Sequence changes in a minibinder for a Planctomycetales protein

The target is a carboxypeptidase regulatory-like domain-containing protein from a Planctomycetales bacterium.

Target sequence: MNQRAHRAWWCCVVVCLIASACGKAEYGEKGVVVRGRIVQNGEPLPLDRPDVGLGVVELKLIPQGANDPMDFASARGDGKFEFIGEGQGVKPGTYRLAVLHYKSGPGTDELQGKLDETNTQITLTVPADQMGDAYDAGDVELSEHLQ

Starting minibinder: SLSPEELKKLIEEMLKELEKILKKDPEDIIAIWYYANVNKALNTPESLKKHRKYQRKFVKVEKKTGYFKALQANN

Co-folded model of the target and the binder:
Amino acid sequence: MNQRAHRAWWCCVVVCLIASACGKAEYGEKGVVVRGRIVQNGEPLPLDRPDVGLGVVELKLIPQGANDPMDFASARGDGKFEFIGEGQGVKPGTYRLAVLHYKSGPGTDELQGKLDETNTQITLTVPADQMGDAYDAGDVELSEHLQ
Amino acid sequence: SLSPEELKKLIEEMLKELEKILKKDPEDIIAIWYYANVNKALNTPESLKKHRKYQRKFVKVEKKTGYFKALQANN
Repeated sequence: MNQRAHRAWWCCVVVCLIASACGKAEYGEKGVVVRGRIVQNGEPLPLDRPDVGLGVVELKLIPQGANDPMDFASARGDGKFEFIGEGQGVKPGTYRLAVLHYKSGPGTDELQGKLDETNTQITLTVPADQMGDAYDAGDVELSEHLQ
Repeated sequence: SLSPEELKKLIEEMLKELEKILKKDPEDIIAIWYYANVNKALNTPESLKKHRKYQRKFVKVEKKTGYFKALQANN
């Protein structure tokens, strides 16, 4: 009697745990994770004390024809970035990429707004055939867009 | 240079101070900006959730106030 009740209890616990794990597999709409690296003349942008979050390269992904960013990322000290949208990537399509270089903290973009959401000419085309996967945009060389 | 444990302690102390500021003024955009970025630097699953939350809050407050854009225009 007690062993049957004990085994039934264990089965209920296991089922509850499995159901909880299955319910957390979806973090949002499926999309394309967009990866790349920000460089200027082949090198990452310099940052003061990025280890404590003082200097940062802020990235904004803006759908073509829109004024507002739909996703944000930070480039790391090696320049690498990743846009994940709500968790599973961004919708395929064409985007503008804004780049703001806050070397020493807020208030001074070392790029002087030349690549902000108003002025940036950098485009990224996120391919539809990478849905549920990742797209590597490669090196985004800022010097090509600062003329 | 700081050891990894000393760096983590410093970051946690910075986050506590920023939390005090944000409790008194939840739309202090400088505090929002730092709270998002310091949480990014801490780089734990928990801190990255806070990073995304406060990055979105930054966009909302900046859209209302234009504070960072005004700073850029004056520099």

All structures and changes in binding described here come from computation, not experiment.

1. The first mutant, L7→K + R52→M + L71→S, is predicted to be damaging. In the starting design, these residues in binder helices 1, 3 and 4 rest against target D51, I84 and G107, respectively. The mutant cannot be placed reliably on the target, so the loss cannot be traced to any particular contact. The starting design remains the baseline.

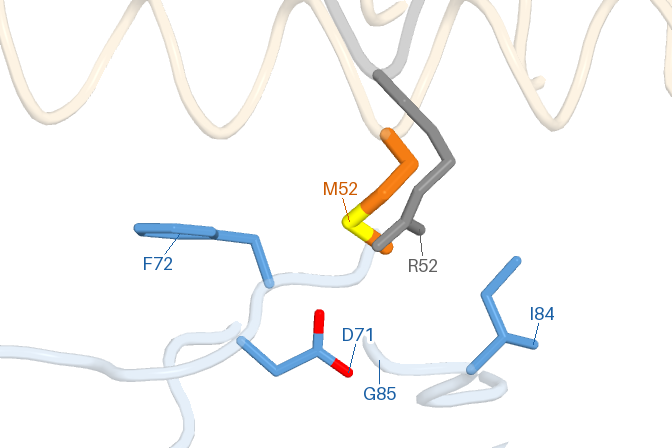
R52→M near target D71, F72, I84 and G85, with the old side chain gray, the new one orange and target residues blue. Each close-up shows one of several predicted models, with close polar atoms joined by dashes; the text goes by what most predictions agree on, which may be fewer bonds.

2. With I11→K in helix 1, computed binding goes up. Isoleucine only leans on target V52, while lysine keeps that contact and adds a hydrogen bond to the backbone of target D51. A long carbon chain with a polar tip probably suits this spot by serving both neighbors. K11 joins the baseline.

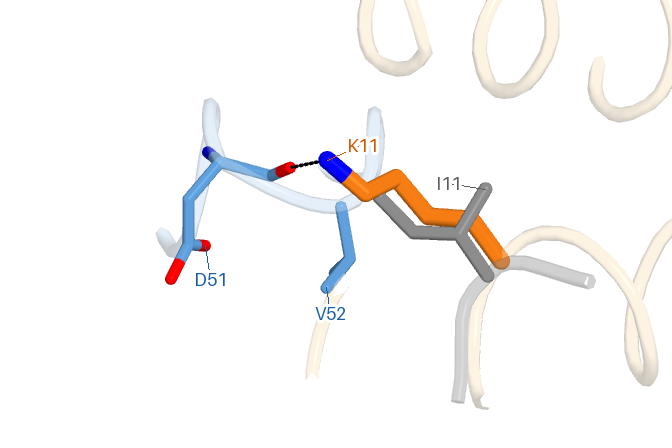
I11→K beside target D51 and V52.

3. K11→L + A41→Y + N75→S is predicted to be very damaging, and no dependable pose emerges. Leucine cannot make K11's hydrogen bond, and tyrosine may crowd the spot where A41 meets target V52. Serine may be too short to replace N75's hydrogen bonds to target T108 and the G107 backbone. Any of these could contribute.

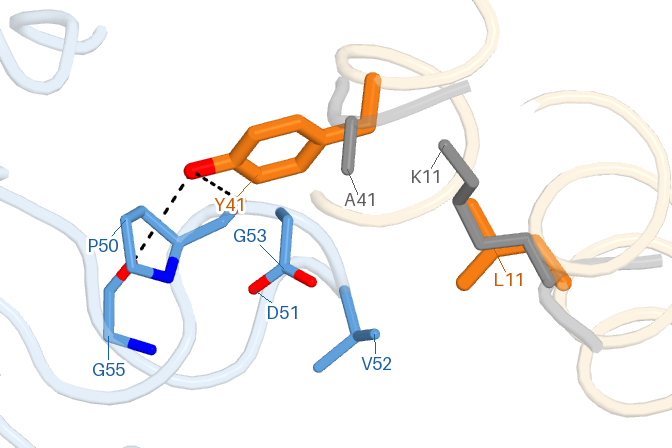
A41→Y and K11→L with target P50, D51, V52, G53 and G55.

4. Computed binding goes down for Y34→N + V38→A + K40→M, all in helix 2. In the baseline, Y34 lies against target L54 and P106, V38 grazes target V52 and G53, and K40 contacts target S74. Losing the tyrosine ring is a plausible cause, but the mutant's placement is too uncertain to tell.

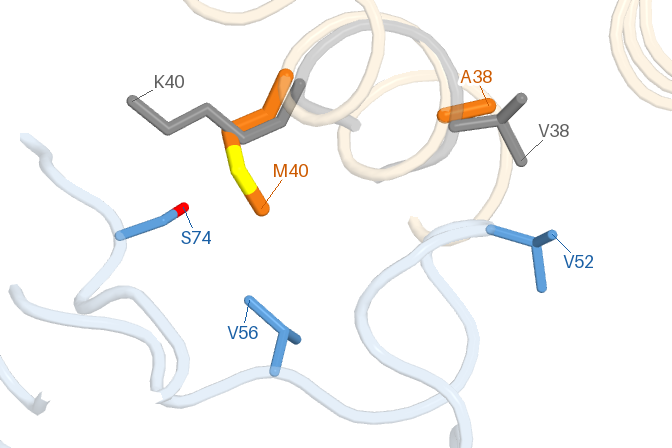
K40→M and V38→A near target V52, V56 and S74, with the mutant overlaid on the baseline pose.

5. H51→F + Q55→M, in helix 3, sends computed binding sharply up. Histidine only brushes target S74, whereas phenylalanine settles against target F72 and A73. Methionine gives up glutamine's hydrogen bond to target E58 but lies along both E58 and F72. Better nonpolar cover for the exposed F72 ring likely outweighs that bond and a lost contact between binder N37 and target G53. Both substitutions enter the baseline, with their separate shares unknown.

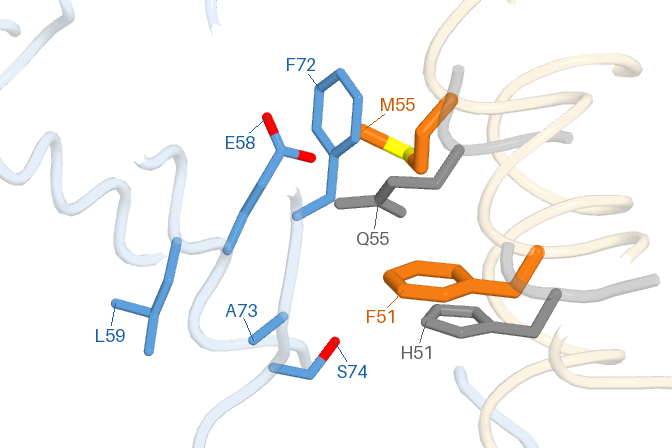
Q55→M and H51→F with target E58, L59, F72, A73 and S74.

6. F58→Q in helix 3 is predicted to be tolerated, with little change either way. The phenylalanine has no consistent target contact to lose, and glutamine only just reaches target K60. Elsewhere, binder Q72 gains contact with target D109, including a backbone hydrogen bond, to no clear benefit. The baseline keeps F58.

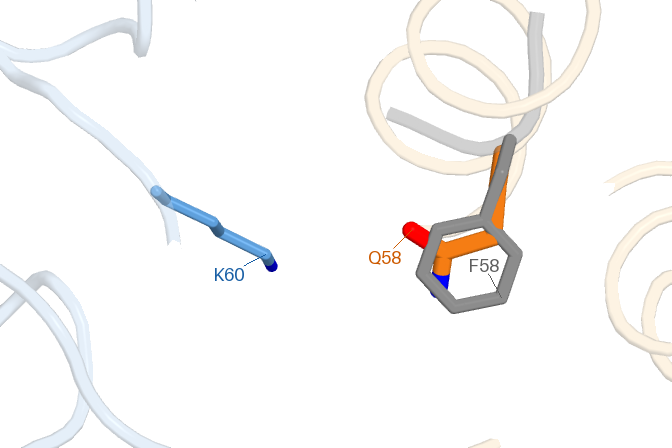
F58→Q near target K60.

7. For A41→K + F68→M, computed binding goes down. Lysine trades alanine's contact with target V52 for one with G53 and a hydrogen bond to the P50 backbone, and binder K11 also loses V52. In helix 4, methionine keeps phenylalanine's contact with target P106 but not Y102. The new bond apparently does not repay the lost nonpolar contacts.

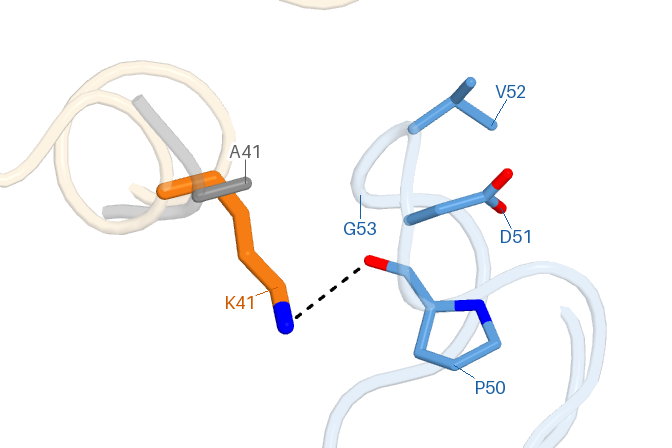
A41→K with target P50, D51, V52 and G53.

8. L7→E + L71→F leaves computed binding about level. Glutamate still touches target D51, as leucine did, but brings like charges together. At position 71, a glancing contact with target P106 becomes fuller contact with P106 and G107. Binder L10 also reaches target V52, and binder Q72 hydrogen-bonds to the P106 backbone. These gains may offset the repulsion, and neither substitution is kept.

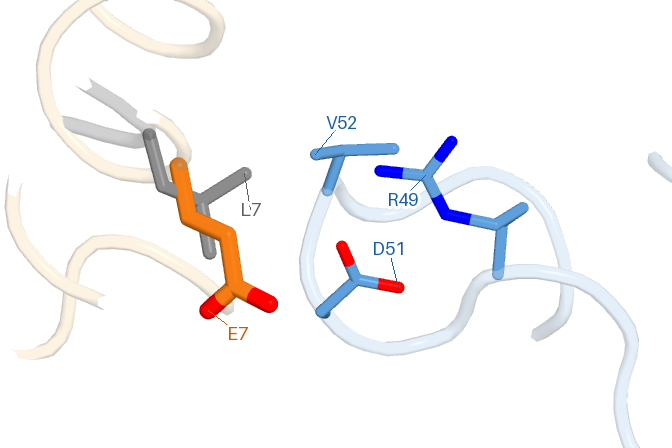
L7→E with target R49, D51 and V52.

9. The mutant A41→L + F51→M + R56→K is predicted to be highly damaging. Leucine still meets target V52, but binder K11 loses its hold on D51 and V52, and binder Y34 leaves target L54, perhaps because of the added bulk. M51 hardly reaches target F72 and loses A73. K56 preserves arginine's salt bridge to target E86 but not its contact with F72. New hydrogen bonds from binder R52 and Q72 evidently do not compensate.

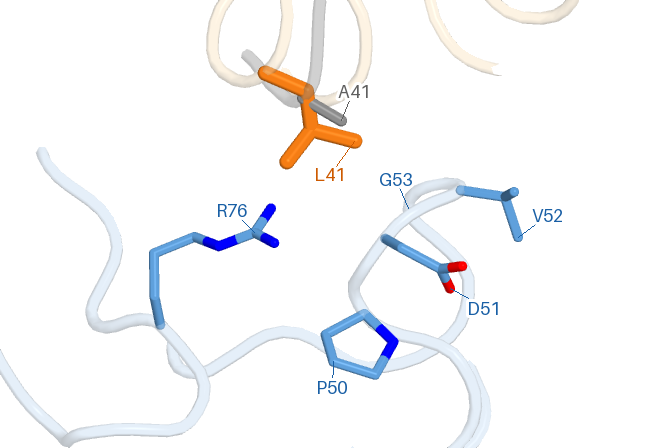
A41→L with target P50, D51, V52, G53 and R76.

10. Computed binding goes down steeply with K11→P + F68→P + Q72→Y, and the model finds no trustworthy pose. The original residues contact target D51 and V52, Y102 and P106, and G107, respectively. Proline lacks the backbone NH that helices rely on, so helices 1 and 4 may be distorted as well as losing those contacts.

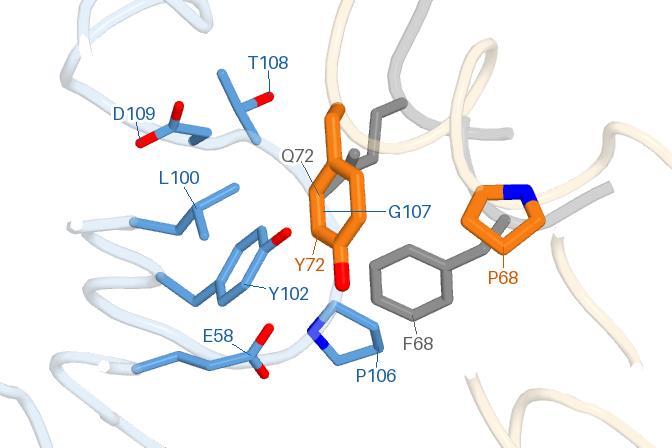
Q72→Y and F68→P near target E58, L100, Y102 and P106 through D109, with the mutant overlaid on the baseline pose.

11. On its own, F68→Y is predicted to be damaging. Tyrosine retains the ring's contacts with target Y102 and P106 and adds a hydrogen bond to the G107 backbone. The contacts do not explain the decline, though they show that an extra hydrogen bond need not help.

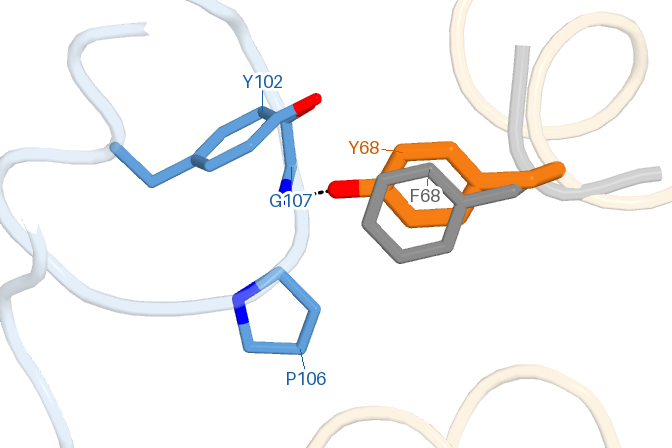
F68→Y with target Y102, P106 and G107.

12. K40→A + F58→Q + F68→L is predicted to be advantageous. Alanine loosens lysine's contact with target S74, and leucine leaves target Y102 and only skims P106. Q58 lightly touches target E58 and K60, and binder Q72 again hydrogen-bonds to the target D109 backbone. Since F58→Q was neutral alone, the gain may come from the smaller side chains or from the combination, but the contacts do not settle it. All three go into the baseline.

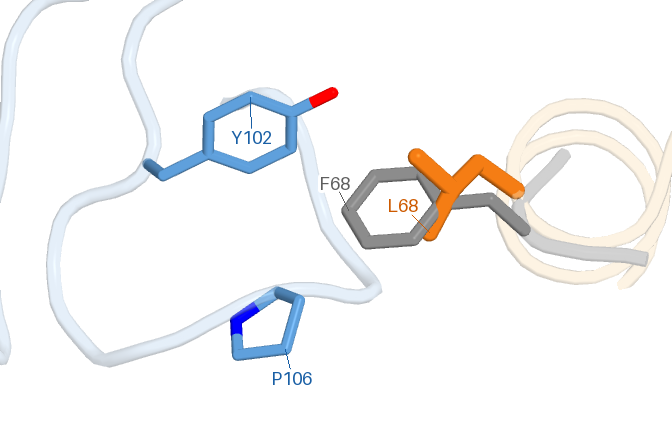
F68→L with target Y102 and P106.

13. Y34→V + M55→E + N75→F brings computed binding far down. Valine loses target L54 and most of the contact with P106. Glutamate still meets target F72 but puts a negative charge next to target E58, a likely repulsion. Phenylalanine cannot replace N75's hydrogen bonds to target G107 and T108. Binder I30, L71 and Q72 also lose interactions with that same target loop.

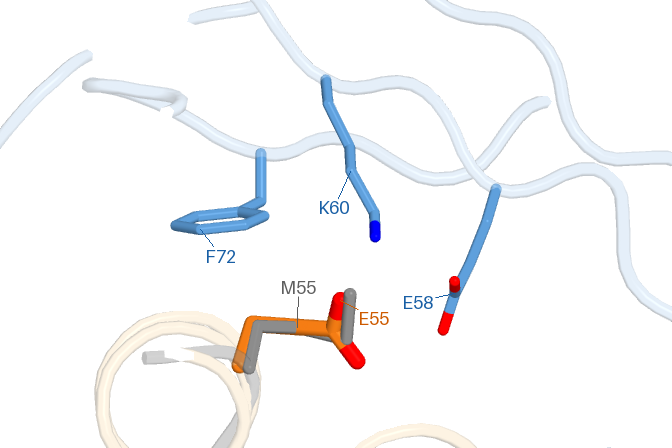
M55→E with target E58, K60 and F72.

14. After K69→H in helix 4, computed binding goes down. Neither side chain makes lasting contact with the target, yet binder L71 loses target G107 and binder Q72 loses target D109. The effect seems indirect, perhaps because histidine favors a helix less than lysine does.

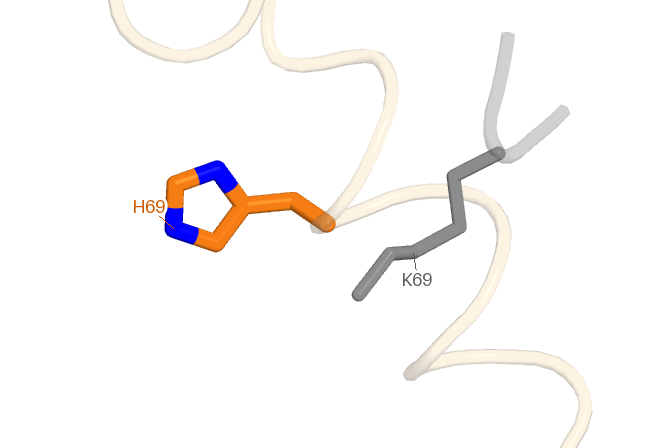
K69→H, with the baseline binder overlaid on the mutant pose and no target residue near enough to show.

15. Y34→L + N37→H + M55→W is predicted to be severely damaging. Leucine keeps only faint contact with target L54 and P106. Histidine retains N37's contact with target V56 and hydrogen bond to E58, adding G53 and a hydrogen bond to S74, while tryptophan extends M55's reach to target K60. However, the binder shifts, gaining a salt bridge from R52 to target D71 and losing N75's bond to the target G107 backbone. The larger side chains may force a poorer overall fit.

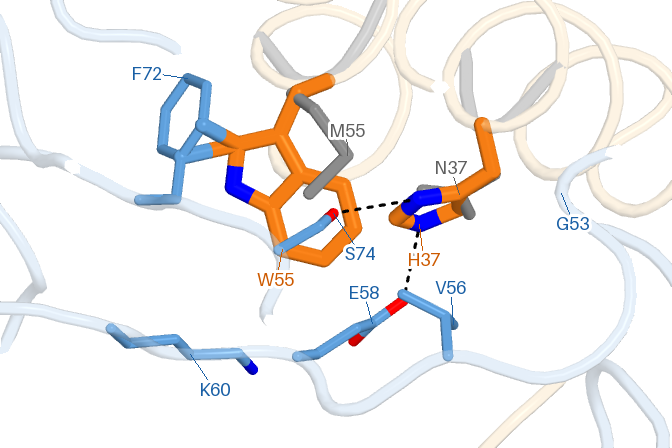
N37→H and M55→W near target G53, V56, E58, K60, F72 and S74, with the baseline binder overlaid on the mutant pose.

16. Restoring starting residues with F51→H + M55→Q + Q58→F takes computed binding down a long way. H51 drops target F72 and A73 for a light touch on S74, Q55 keeps only F72, and F58 makes no stable contact. Binder L68 sits closer to target P106, but binder L7 loses target D51, and W33 and R52 lose hydrogen bonds to target E58 and G85. The result mirrors mutant 5, again pointing to the nonpolar pair at 51 and 55.

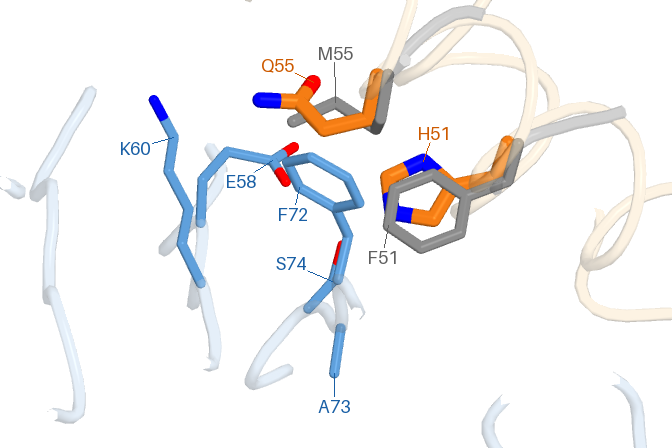
M55→Q and F51→H with target E58, K60, F72, A73 and S74.

The best design is mutant 12, which carries I11→K + K40→A + H51→F + Q55→M + F58→Q + F68→L. Its computed binding is far above that of the starting design, and its interface is predicted with confidence.

Final minibinder: SLSPEELKKLKEEMLKELEKILKKDPEDIIAIWYYANVNAALNTPESLKKFRKYMRKQVKVEKKTGYLKALQANN

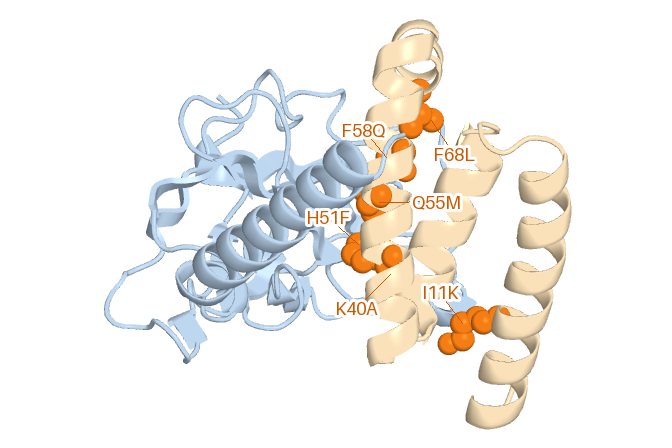
The final complex, with the target pale blue, the binder pale orange and side chains that differ from the start as orange spheres.

For this target, the predictions most strongly favor nonpolar cover around F72, supplied by binder F51 and M55 alongside V59 and R56. At target D51 and V52, they favor a lysine at binder position 11 that can both pack and hydrogen-bond. Alanine at 41 and tyrosine at 34 also look worth keeping, although their replacements all came with other substitutions.

Other modelled contacts were never tested in isolation. Binder W33 spans target V56, Y102, G105 and P106, and both W33 and N37 hydrogen-bond to target E58. Binder R56 and K63 form salt bridges with target E86 and D68, while binder Q72 and N75 supply hydrogen bonds to the target loop from G107 to D109.

The predictions argue against tyrosine at binder position 68 and histidine at 69. Less directly, they also disfavor helical prolines, bulk at 41, an acid facing target E58, and large rings at 37 and 55 together.